# Shaping an antibody around the cysteine loop of a UPF0033 domain

A cysteine, flanked by a leucine and a proline where a loop runs into a helix, is the landmark of this binding site. It belongs to a UPF0033 domain-containing protein from Gammaproteobacteria, and the binder was an antibody Fv. All structures and binding effects described here came from computation, and none was measured.

Target sequence, possibly one domain of the full protein: MSRTVVDTRFLLCPTPVLRLQERVNELVPGALIEVICTDPGCLYDIPAWCKLQGHQILDIRTQEHTHIILLEVGPQ

Starting Fv: VH: QVQLVESGPEMRKPGESLKISCKTSGYSFDDYWLAWVRQLPGKGLQWMGIIYPGESEARYHPSVQGHVTMSTDSSLTTAYLQWSSLKASDTGIYYCARVDLSLFRNKVDVSWGQGTLVTVSS VL: DIQLTQSPDSLAVSLGERATINCKSSQSLLYSPININLLAWYQHKSGQPPKLLFFWASTRASGVSDRFSGSGSGTDFTLTIDNLQAEDVALYYCQHLWDDPYNFGQGTKLEIK

Predicted structure:
Amino acid sequence: MSRTVVDTRFLLCPTPVLRLQERVNELVPGALIEVICTDPGCLYDIPAWCKLQGHQILDIRTQEHTHIILLEVGPQ
Amino acid sequence: QVQLVESGPEMRKPGESLKISCKTSGYSFDDYWLAWVRQLPGKGLQWMGIIYPGESEARYHPSVQGHVTMSTDSSLTTAYLQWSSLKASDTGIYYCARVDLSLFRNKVDVSWGQGTLVTVSS
Amino acid sequence: DIQLTQSPDSLAVSLGERATINCKSSQSLLYSPININLLAWYQHKSGQPPKLLFFWASTRASGVSDRFSGSGSGTDFTLTIDNLQAEDVALYYCQHLWDDPYNFGQGTKLEIK
């Protein structure tokens, strides 16, 4: 199953959310997105944005100082 | 307590090199963005760019791209700003700042160094 | 890149009166999904680092007097200082928080008349 990757490393809040929102608007419900970020604010902002928009967080991992968030696009 | 302590005042001539420092404490250095902001005489505050510690790449304002280098040393919890060839127009006060923003937690937290005066003149 | 233009470049206001500083952005700073404007205001006094006054245009930072207020939306923003005190003499800057580079306005110098 291919995943869309949204790379927001080296972007300060709120830019990771803005980039993710743009990409999600191009996808259909059920699509899987892997978001890569370094900004510590993204650990709060991306889940909150997903809740607001009806997307589901499937997994969150941190490798050193990089955060990888897997989400599924919800119904629109 | 978050603290940022910058290196002392510097005097240089045009064409000389310089490396100034911003030593941090009281937070996890590798996990937060560090910005550089300068005040030039008669021109006000200028955003210079940001670096995420331990990364080989910083993001620079176009006006300083190719002229300055930002770097970090995580073992010393210290950020650096460096010129290979100073210009008289580099005269100013240079601030480092740790930045912590969160849109959905309504958070903007910026902790500043005290500033480093850099004077470049013949 | 987003540019911020402040007006006036300088102003002189009598003690106890109101100072008004405007900031205009080259594009909207409104993040409409949660109705937040991505703009900050700073005070900068000689010999001190910049001091955050407001973020999200109108949210007061810790330790900022209630004589200060921030308002506006989209492209037009205002910093207002009521009952001006001598300690308010400073340079004032707006800064956008939308995208890199996070430019400041050119600054406004506030003096006592």

HC and LC mark the antibody's heavy and light chains, each numbered sequentially rather than by an antibody scheme. Residues without a chain label belong to the target. Each variant was built on, and compared with, the best design so far, called the baseline.

At the start, HC CDR-H1 and CDR-H2 faced the loops carrying F10 to L12, T38, D39 and H65. CDR-H3 reached past C13 to the helix running from Y44 to L52, while the LC covered P14 and the helix bearing T15, L18 and Q21.

## 1. HC Y32P

HC Y32, in CDR-H1, had no lasting contact with the target. With proline in its place, predicted affinity was essentially unchanged, and the baseline stayed.

The proline made no steady contact either. Nearby, HC Y52 gained contact with F10 but lost its hydrogen bond to the T38 backbone, and HC W33 slipped off L11. The tyrosine at HC 32 apparently contributed little in this design.

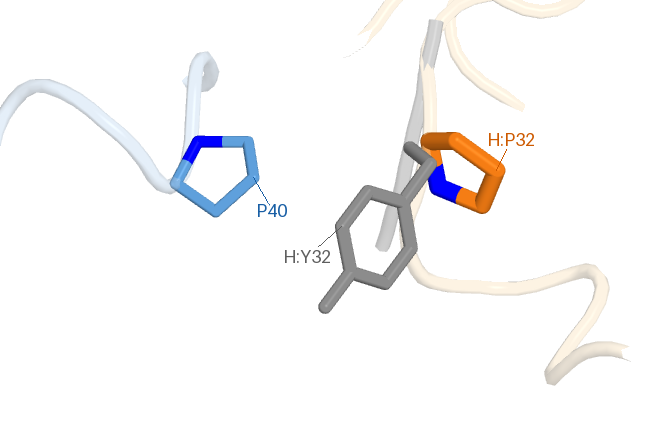
HC Y32P near P40, with the old side chain in gray, the new one in orange and the target in blue. In every panel, a dashed line is a polar contact in that particular model; the text follows the consensus of the predictions, so the two can differ.

## 2. HC D31S + F104L + R105L and LC D99A

HC D31 hydrogen-bonded to H65, HC R105 lay against Y44, and LC D99 formed a salt bridge with R19. HC F104 rested on D45, A48, W49 and L52, with its backbone hydrogen-bonded to D45. Predicted binding was weaker after the four changes, which were dropped.

The model could not place this variant reliably, so its contacts could not be read. Removing an aromatic ring and three charged groups at once may have cost too much, but no single change could be blamed.

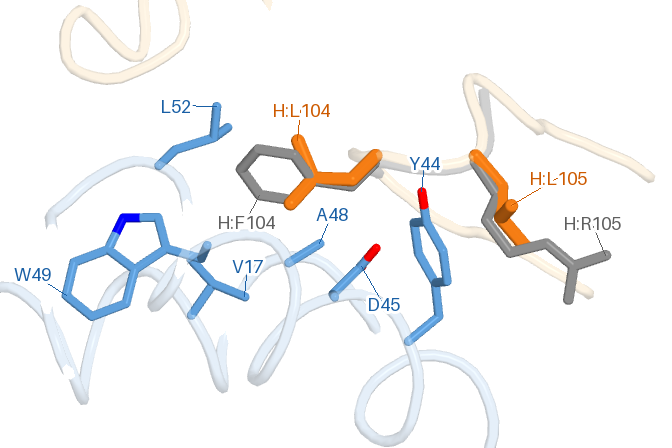
HC F104L and R105L beside Y44, D45, A48, W49 and L52.

## 3. HC W33F

HC W33, in CDR-H1, sat against F10, L11, L12 and D39 and donated a hydrogen bond to D39. Predicted affinity rose sharply with phenylalanine, and this variant became the baseline.

HC F33 touched the same residues without the hydrogen bond, and HC Y52 gained contact with F10. The smaller ring probably fitted better against this largely hydrophobic loop. A hydrogen bond can be worth little when its partners must shed water to form it, which may explain why this one was expendable.

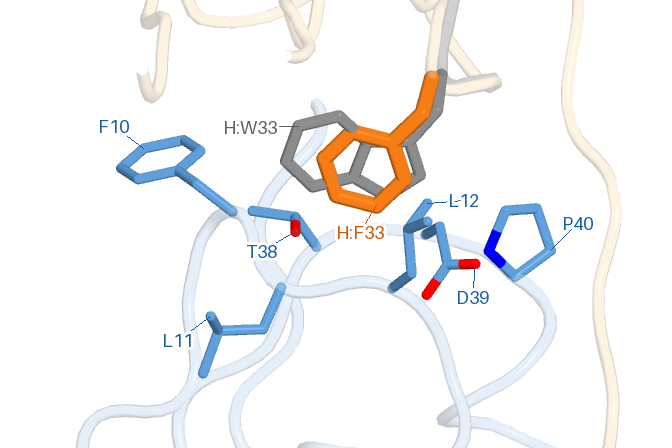
HC W33F among F10, L11, L12, T38, D39 and P40.

## 4. HC D30T

HC D30 lay against H65 at the edge of the interface. Threonine there made predicted affinity fall, so the aspartate was kept.

HC T30 held the contact and added a hydrogen bond to H65, while HC Y52 lost its bond to the H65 backbone. The negative charge may have suited the histidine's surroundings better, although the contacts did not settle the reason. An extra hydrogen bond was evidently no guarantee of improvement.

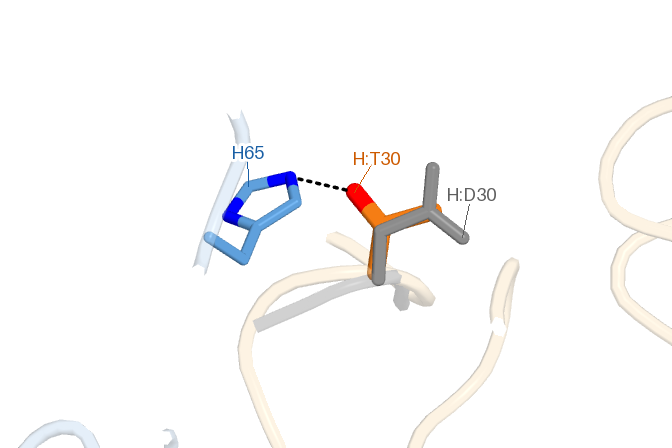
HC D30T next to H65.

## 5. HC D31F + S102N and LC D99S + Y102F

All four original residues made polar contacts. HC D31 hydrogen-bonded to H65 and HC S102 to D45. LC D99 touched T15 and paired with R19, while LC Y102 lay on L12 and bonded to its backbone and to T15. Predicted affinity decreased, and the baseline stood.

The phenylalanines stayed against H65 and L12 but could not replace the hydrogen bonds. HC N102 bonded to the G41 backbone instead of D45, and LC S99 only grazed T15. HC W47 and I50 also left L12. The combined loss of polar partners and packing was a plausible cause.

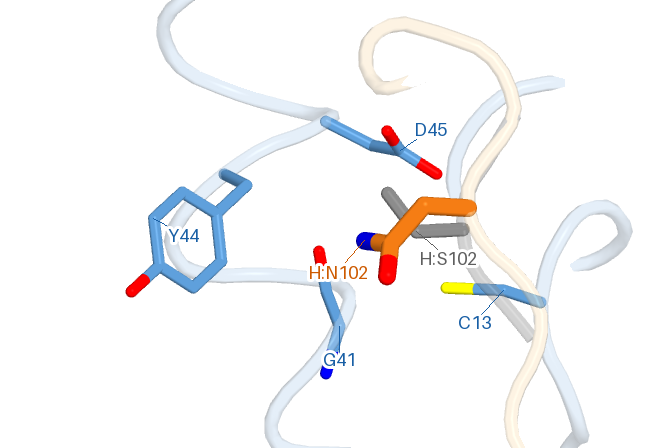
HC S102N with C13, G41, Y44 and D45.

## 6. HC S102L + L103H + F104L + R105Y

These changes rewrote the tip of CDR-H3. HC S102 and the backbones of HC L103 and F104 all hydrogen-bonded to D45. Their side chains extended the contact, with HC L103 on P14, HC F104 on D45, A48, W49 and L52, and HC R105 on Y44. Predicted binding was much weaker, and the variant was discarded.

The loop sat differently. HC L102 only brushed G41, HC H103 moved to G41 and Y44, HC L104 to P14 and D45, and HC Y105 to A48. Only HC L104 still hydrogen-bonded to D45. The original tip probably worked as a unit, with its bonds to D45 positioning the ring on the helix.

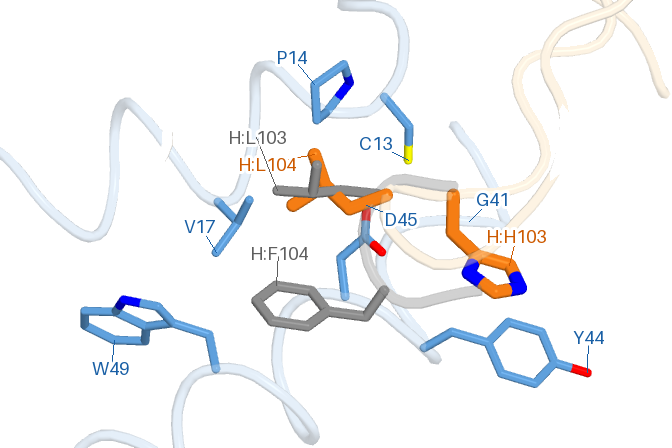
HC F104L and L103H amid P14, V17, G41, Y44, D45 and W49.

## 7. HC D30S + I50Q + V99I and LC W98Y

HC D30 touched H65, and HC I50 and V99 both pressed against L12. LC W98, in CDR-L3, covered L18 and hydrogen-bonded to T15 through its backbone. Predicted affinity fell steeply, and none of the changes was kept.

HC I99 still reached L12 and LC Y98 still reached L18, but the bond to T15 was gone. HC S30 and Q50 made only glancing contacts, and HC W47 lost L12. Putting a polar amide beside that leucine may have been costly, though the variant did not isolate it.

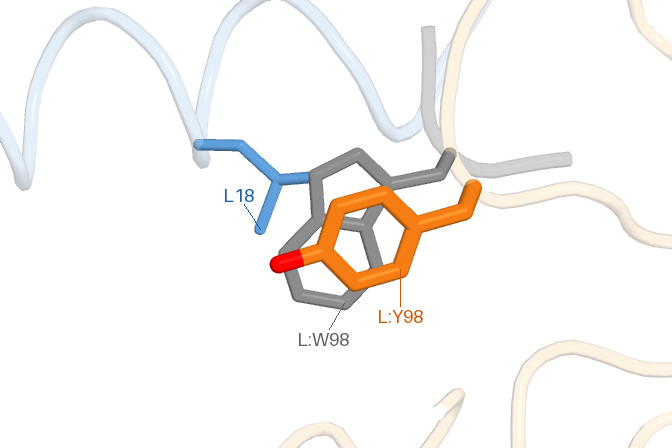
LC W98Y beside L18.

## 8. HC Y52F + L101R and LC L38F + W98R

HC Y52 contacted F10, T38, D39 and H65 and hydrogen-bonded to the backbones of T38 and H65. HC L101 lay on L12 and C13, LC L38 on P14, and LC W98 on L18 with its backbone bonded to T15. Predicted affinity increased, and all four changes entered the baseline.

HC F52 gave up the hydrogen bonds and D39 but kept its other contacts. HC R101 still lay on L12 and C13 and added a bond to the C13 backbone. LC F38 spanned both P14 and L18, and LC R98 preserved the tryptophan's contacts.

Arginine's long stem can cover a nonpolar surface while its tip finds a polar partner. That behavior at C13 and the broader coverage of L18 were plausible contributors, but the gain belonged to the set.

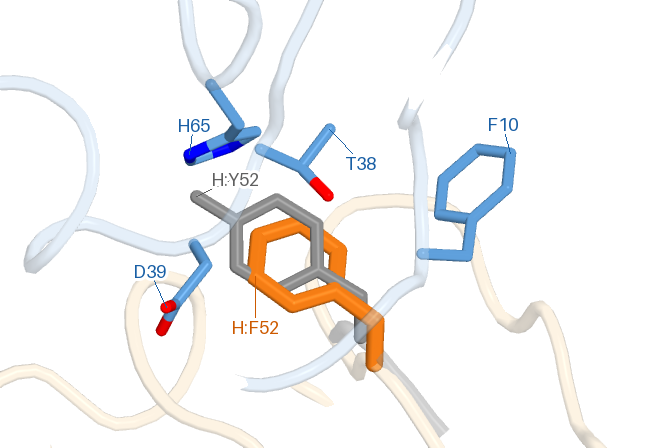
HC Y52F with F10, T38, D39 and H65.

## 9. HC F104H

HC F104 occupied the helical surface formed by D45, A48, W49 and L52, with its backbone bonded to D45. Predicted binding was weaker with histidine, so phenylalanine remained.

HC H104 touched only Y44 and lost the backbone bond. Farther away, HC D30 and D31 let go of H65, and HC Y32 left P40. The smaller, more polar ring probably suited the hydrophobic patch poorly, and its departure seemed to shift the whole interface.

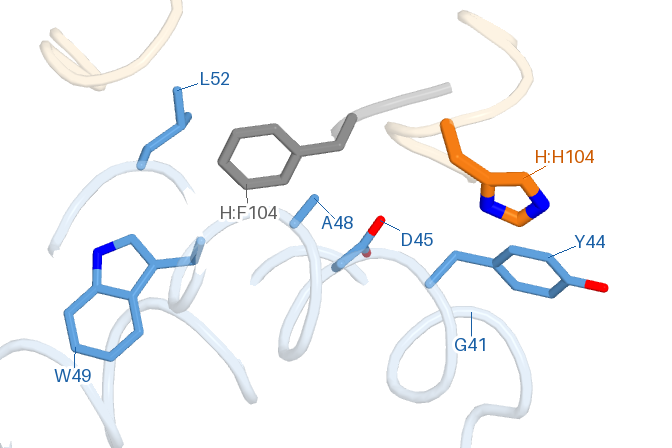
HC F104H near Y44, D45, A48, W49 and L52.

## 10. HC E57Y

HC E57, in CDR-H2, rested against F10. Tyrosine left predicted affinity about level, and the change was not adopted.

HC Y57 also contacted F10, while HC R59 lost L11. Pairing two aromatic rings brought no net benefit, perhaps because the glutamate's stem already covered what this position could reach.

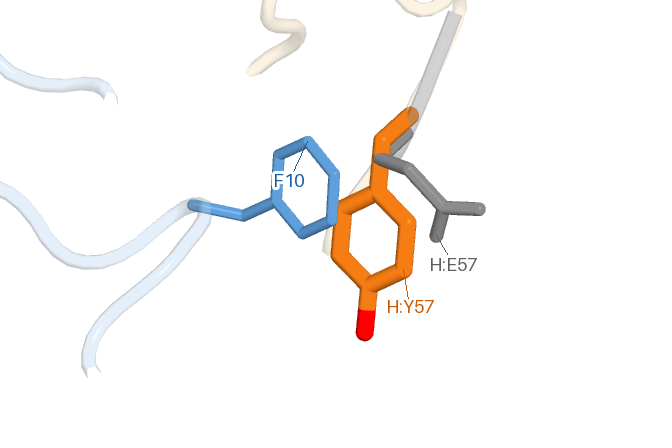
HC E57Y against F10.

## 11. HC G54D

HC G54, also in CDR-H2, only skimmed H65. Predicted binding was neither clearly stronger nor weaker with aspartate, and the baseline was retained.

HC D54 found no stable partner. HC E57 lost F10, and LC R98 and D99 lost their hydrogen bonds to T15, without an evident penalty. The new side chain probably remained in solvent.

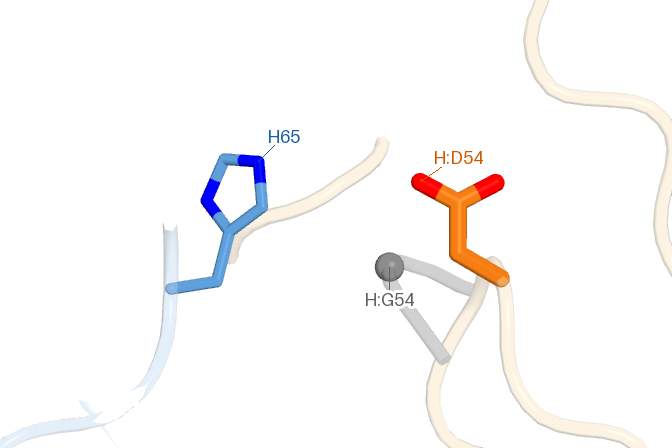
HC G54D near H65.

## 12. HC D30W + D31R + F52L and LC R98N

HC D30 touched H65 and HC D31 hydrogen-bonded to it. HC F52 spanned F10, T38 and H65, while LC R98 lay on L18 with its backbone bonded to T15. Together the changes lowered predicted affinity, and they were set aside.

HC W30 stayed on H65, but HC R31 merely brushed P40. HC L52 retained only T38, and LC N98 kept the backbone bond while losing L18. The shorter side chains probably left hydrophobic surface uncovered, and losing both aspartates near H65 may have added to the cost.

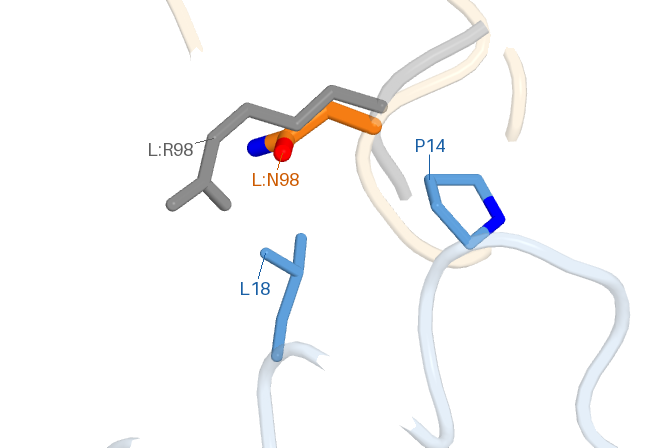
LC R98N with P14 and L18.

## 13. HC D30T + F52Y + R101K and LC R98W

HC D30 contacted H65, and HC F52 contacted F10, T38 and H65. HC R101 covered L12 and C13 and bonded to the C13 backbone, while LC R98 engaged T15 and L18. A large decrease in predicted affinity followed, leaving the baseline in place.

HC T30 added a hydrogen bond to H65, HC Y52 restored its bonds to the target backbone, and LC W98 matched the arginine's contacts. HC K101 kept C13 but lost both L12 and the hydrogen bond. Lysine lacks arginine's broad, flat tip, so charge alone may have been insufficient there. However, HC D30T had already been unfavorable on its own and could have shared the blame.

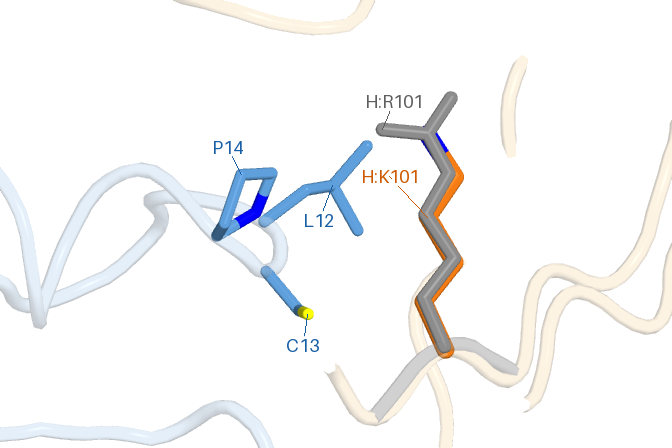
HC R101K beside L12, C13 and P14.

## 14. HC F52Y

This variant changed only HC F52, the ring lying against F10, T38 and H65. Predicted affinity hardly moved, and phenylalanine stayed.

HC Y52 kept those contacts and bonded to the backbones of T38 and H65, while HC R59 lost L11 and LC D99 lost its bond to T15. The hydroxyl therefore seemed optional. This also suggested that the gain in variant 8 and the loss in variant 13 came mainly from their other changes.

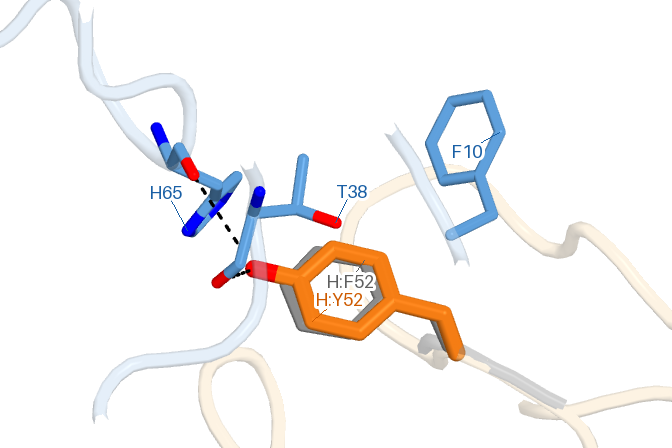
HC F52Y among F10, T38 and H65.

## 15. HC D30N + R59E + L103R and LC Y31F

HC D30 touched H65, HC R59 touched L11, and the HC L103 backbone bonded to D45. LC Y31, in CDR-L1, lay on L18 and Q21 and hydrogen-bonded to Q21 and W49. Predicted binding became far weaker, and the variant was rejected.

HC N30 remained on H65, but HC E59 left L11 and only grazed F10. HC R103 kept the backbone bond and touched P14. LC F31 contacted V17, L18 and Q21 but lost the hydrogen bonds linking the two target helices. That loss, or a new charge beside nonpolar P14, could have contributed, though the effects were inseparable.

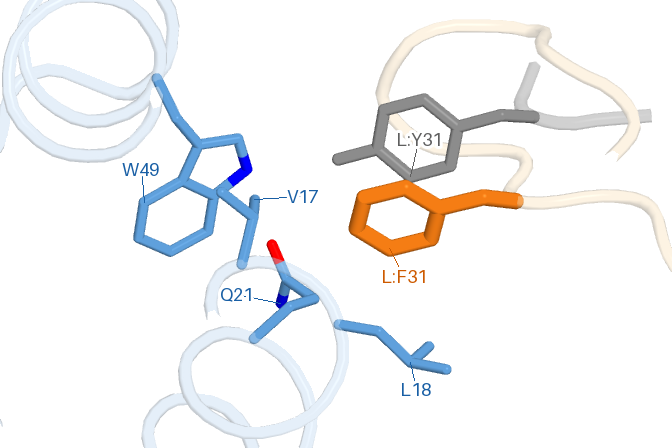
LC Y31F with V17, L18, Q21 and W49.

## 16. HC R105Y

HC R105, in CDR-H3, leaned on Y44. With tyrosine, predicted affinity stayed much the same, so the baseline kept arginine.

HC Y105 lay against Y44 too. Both side chains offer a flat surface to an aromatic ring, which may explain why the positive charge was dispensable.

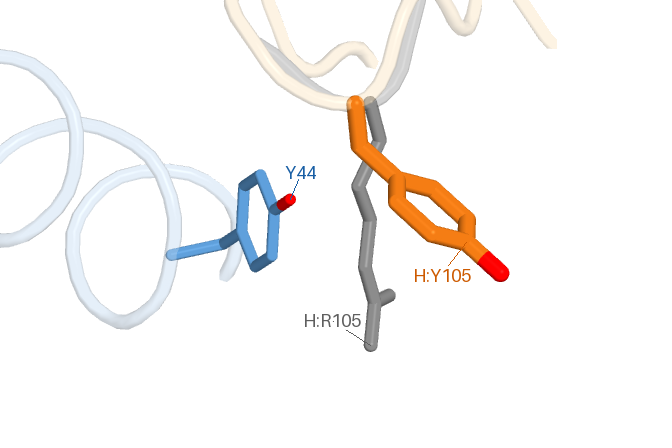
HC R105Y against Y44.

## 17. HC D100V

HC D100 sat in CDR-H3 between HC V99 and R101, with no persistent target contact of its own. Predicted affinity rose with valine, and the change was carried forward.

HC V100 made no steady contact either, and LC D99 lost its bond to T15, so the contacts did not explain the gain. Valine might have favored the bound shape of the loop or removed a poorly accommodated charge.

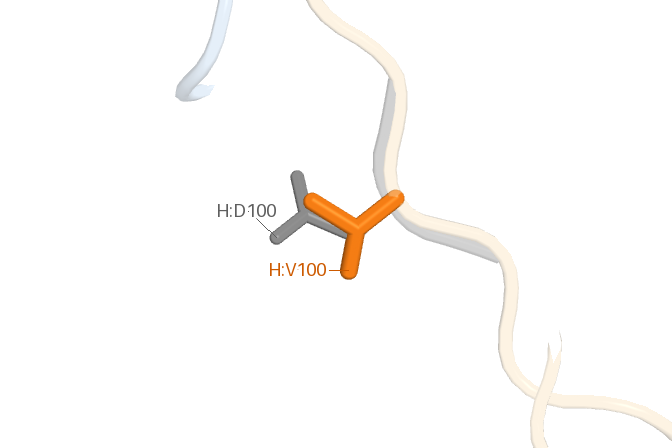
HC D100V, with no target residue close enough to be drawn.

## The final design and what the target wants

Variant 17 was the best overall, with a confidently modelled interface and much stronger predicted binding than the start. It carried HC W33F + Y52F + D100V + L101R and LC L38F + W98R.

Final Fv: VH: QVQLVESGPEMRKPGESLKISCKTSGYSFDDYFLAWVRQLPGKGLQWMGIIFPGESEARYHPSVQGHVTMSTDSSLTTAYLQWSSLKASDTGIYYCARVVRSLFRNKVDVSWGQGTLVTVSS VL: DIQLTQSPDSLAVSLGERATINCKSSQSLLYSPININFLAWYQHKSGQPPKLLFFWASTRASGVSDRFSGSGSGTDFTLTIDNLQAEDVALYYCQHLRDDPYNFGQGTKLEIK

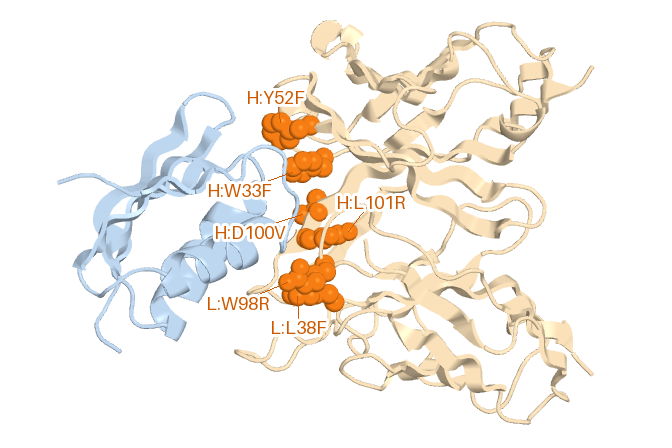
The final complex, with the target in pale blue, the antibody in pale orange and the side chains that differ from the start as orange spheres.

The predictions favored two phenylalanines, each supported by a single-change variant. HC F33 suited the F10 to L12 loop better than tryptophan, and HC F104 suited the patch at A48, W49 and L52 better than histidine. Single changes also favored aspartate over threonine at HC 30, beside H65, and valine over aspartate at HC 100.

Evidence from combined changes was less direct. It favored hydrophobic HC I50 and V99 around L12, arginine at HC 101 to reach the C13 backbone, and a CDR-H3 tip that kept HC S102 and the neighboring backbone bonded to D45. On the LC, it favored Y31 with its hydroxyl toward Q21 and W49, F38 over P14 and L18, and a long side chain such as R98 on L18.

Either phenylalanine or tyrosine served at HC 52, and HC 32, 54, 57 and 105 tolerated the substitutions tried. The predictions argued against polar replacements on the hydrophobic patches, wholesale changes to the CDR-H3 tip, and choosing a residue merely because it added a hydrogen bond.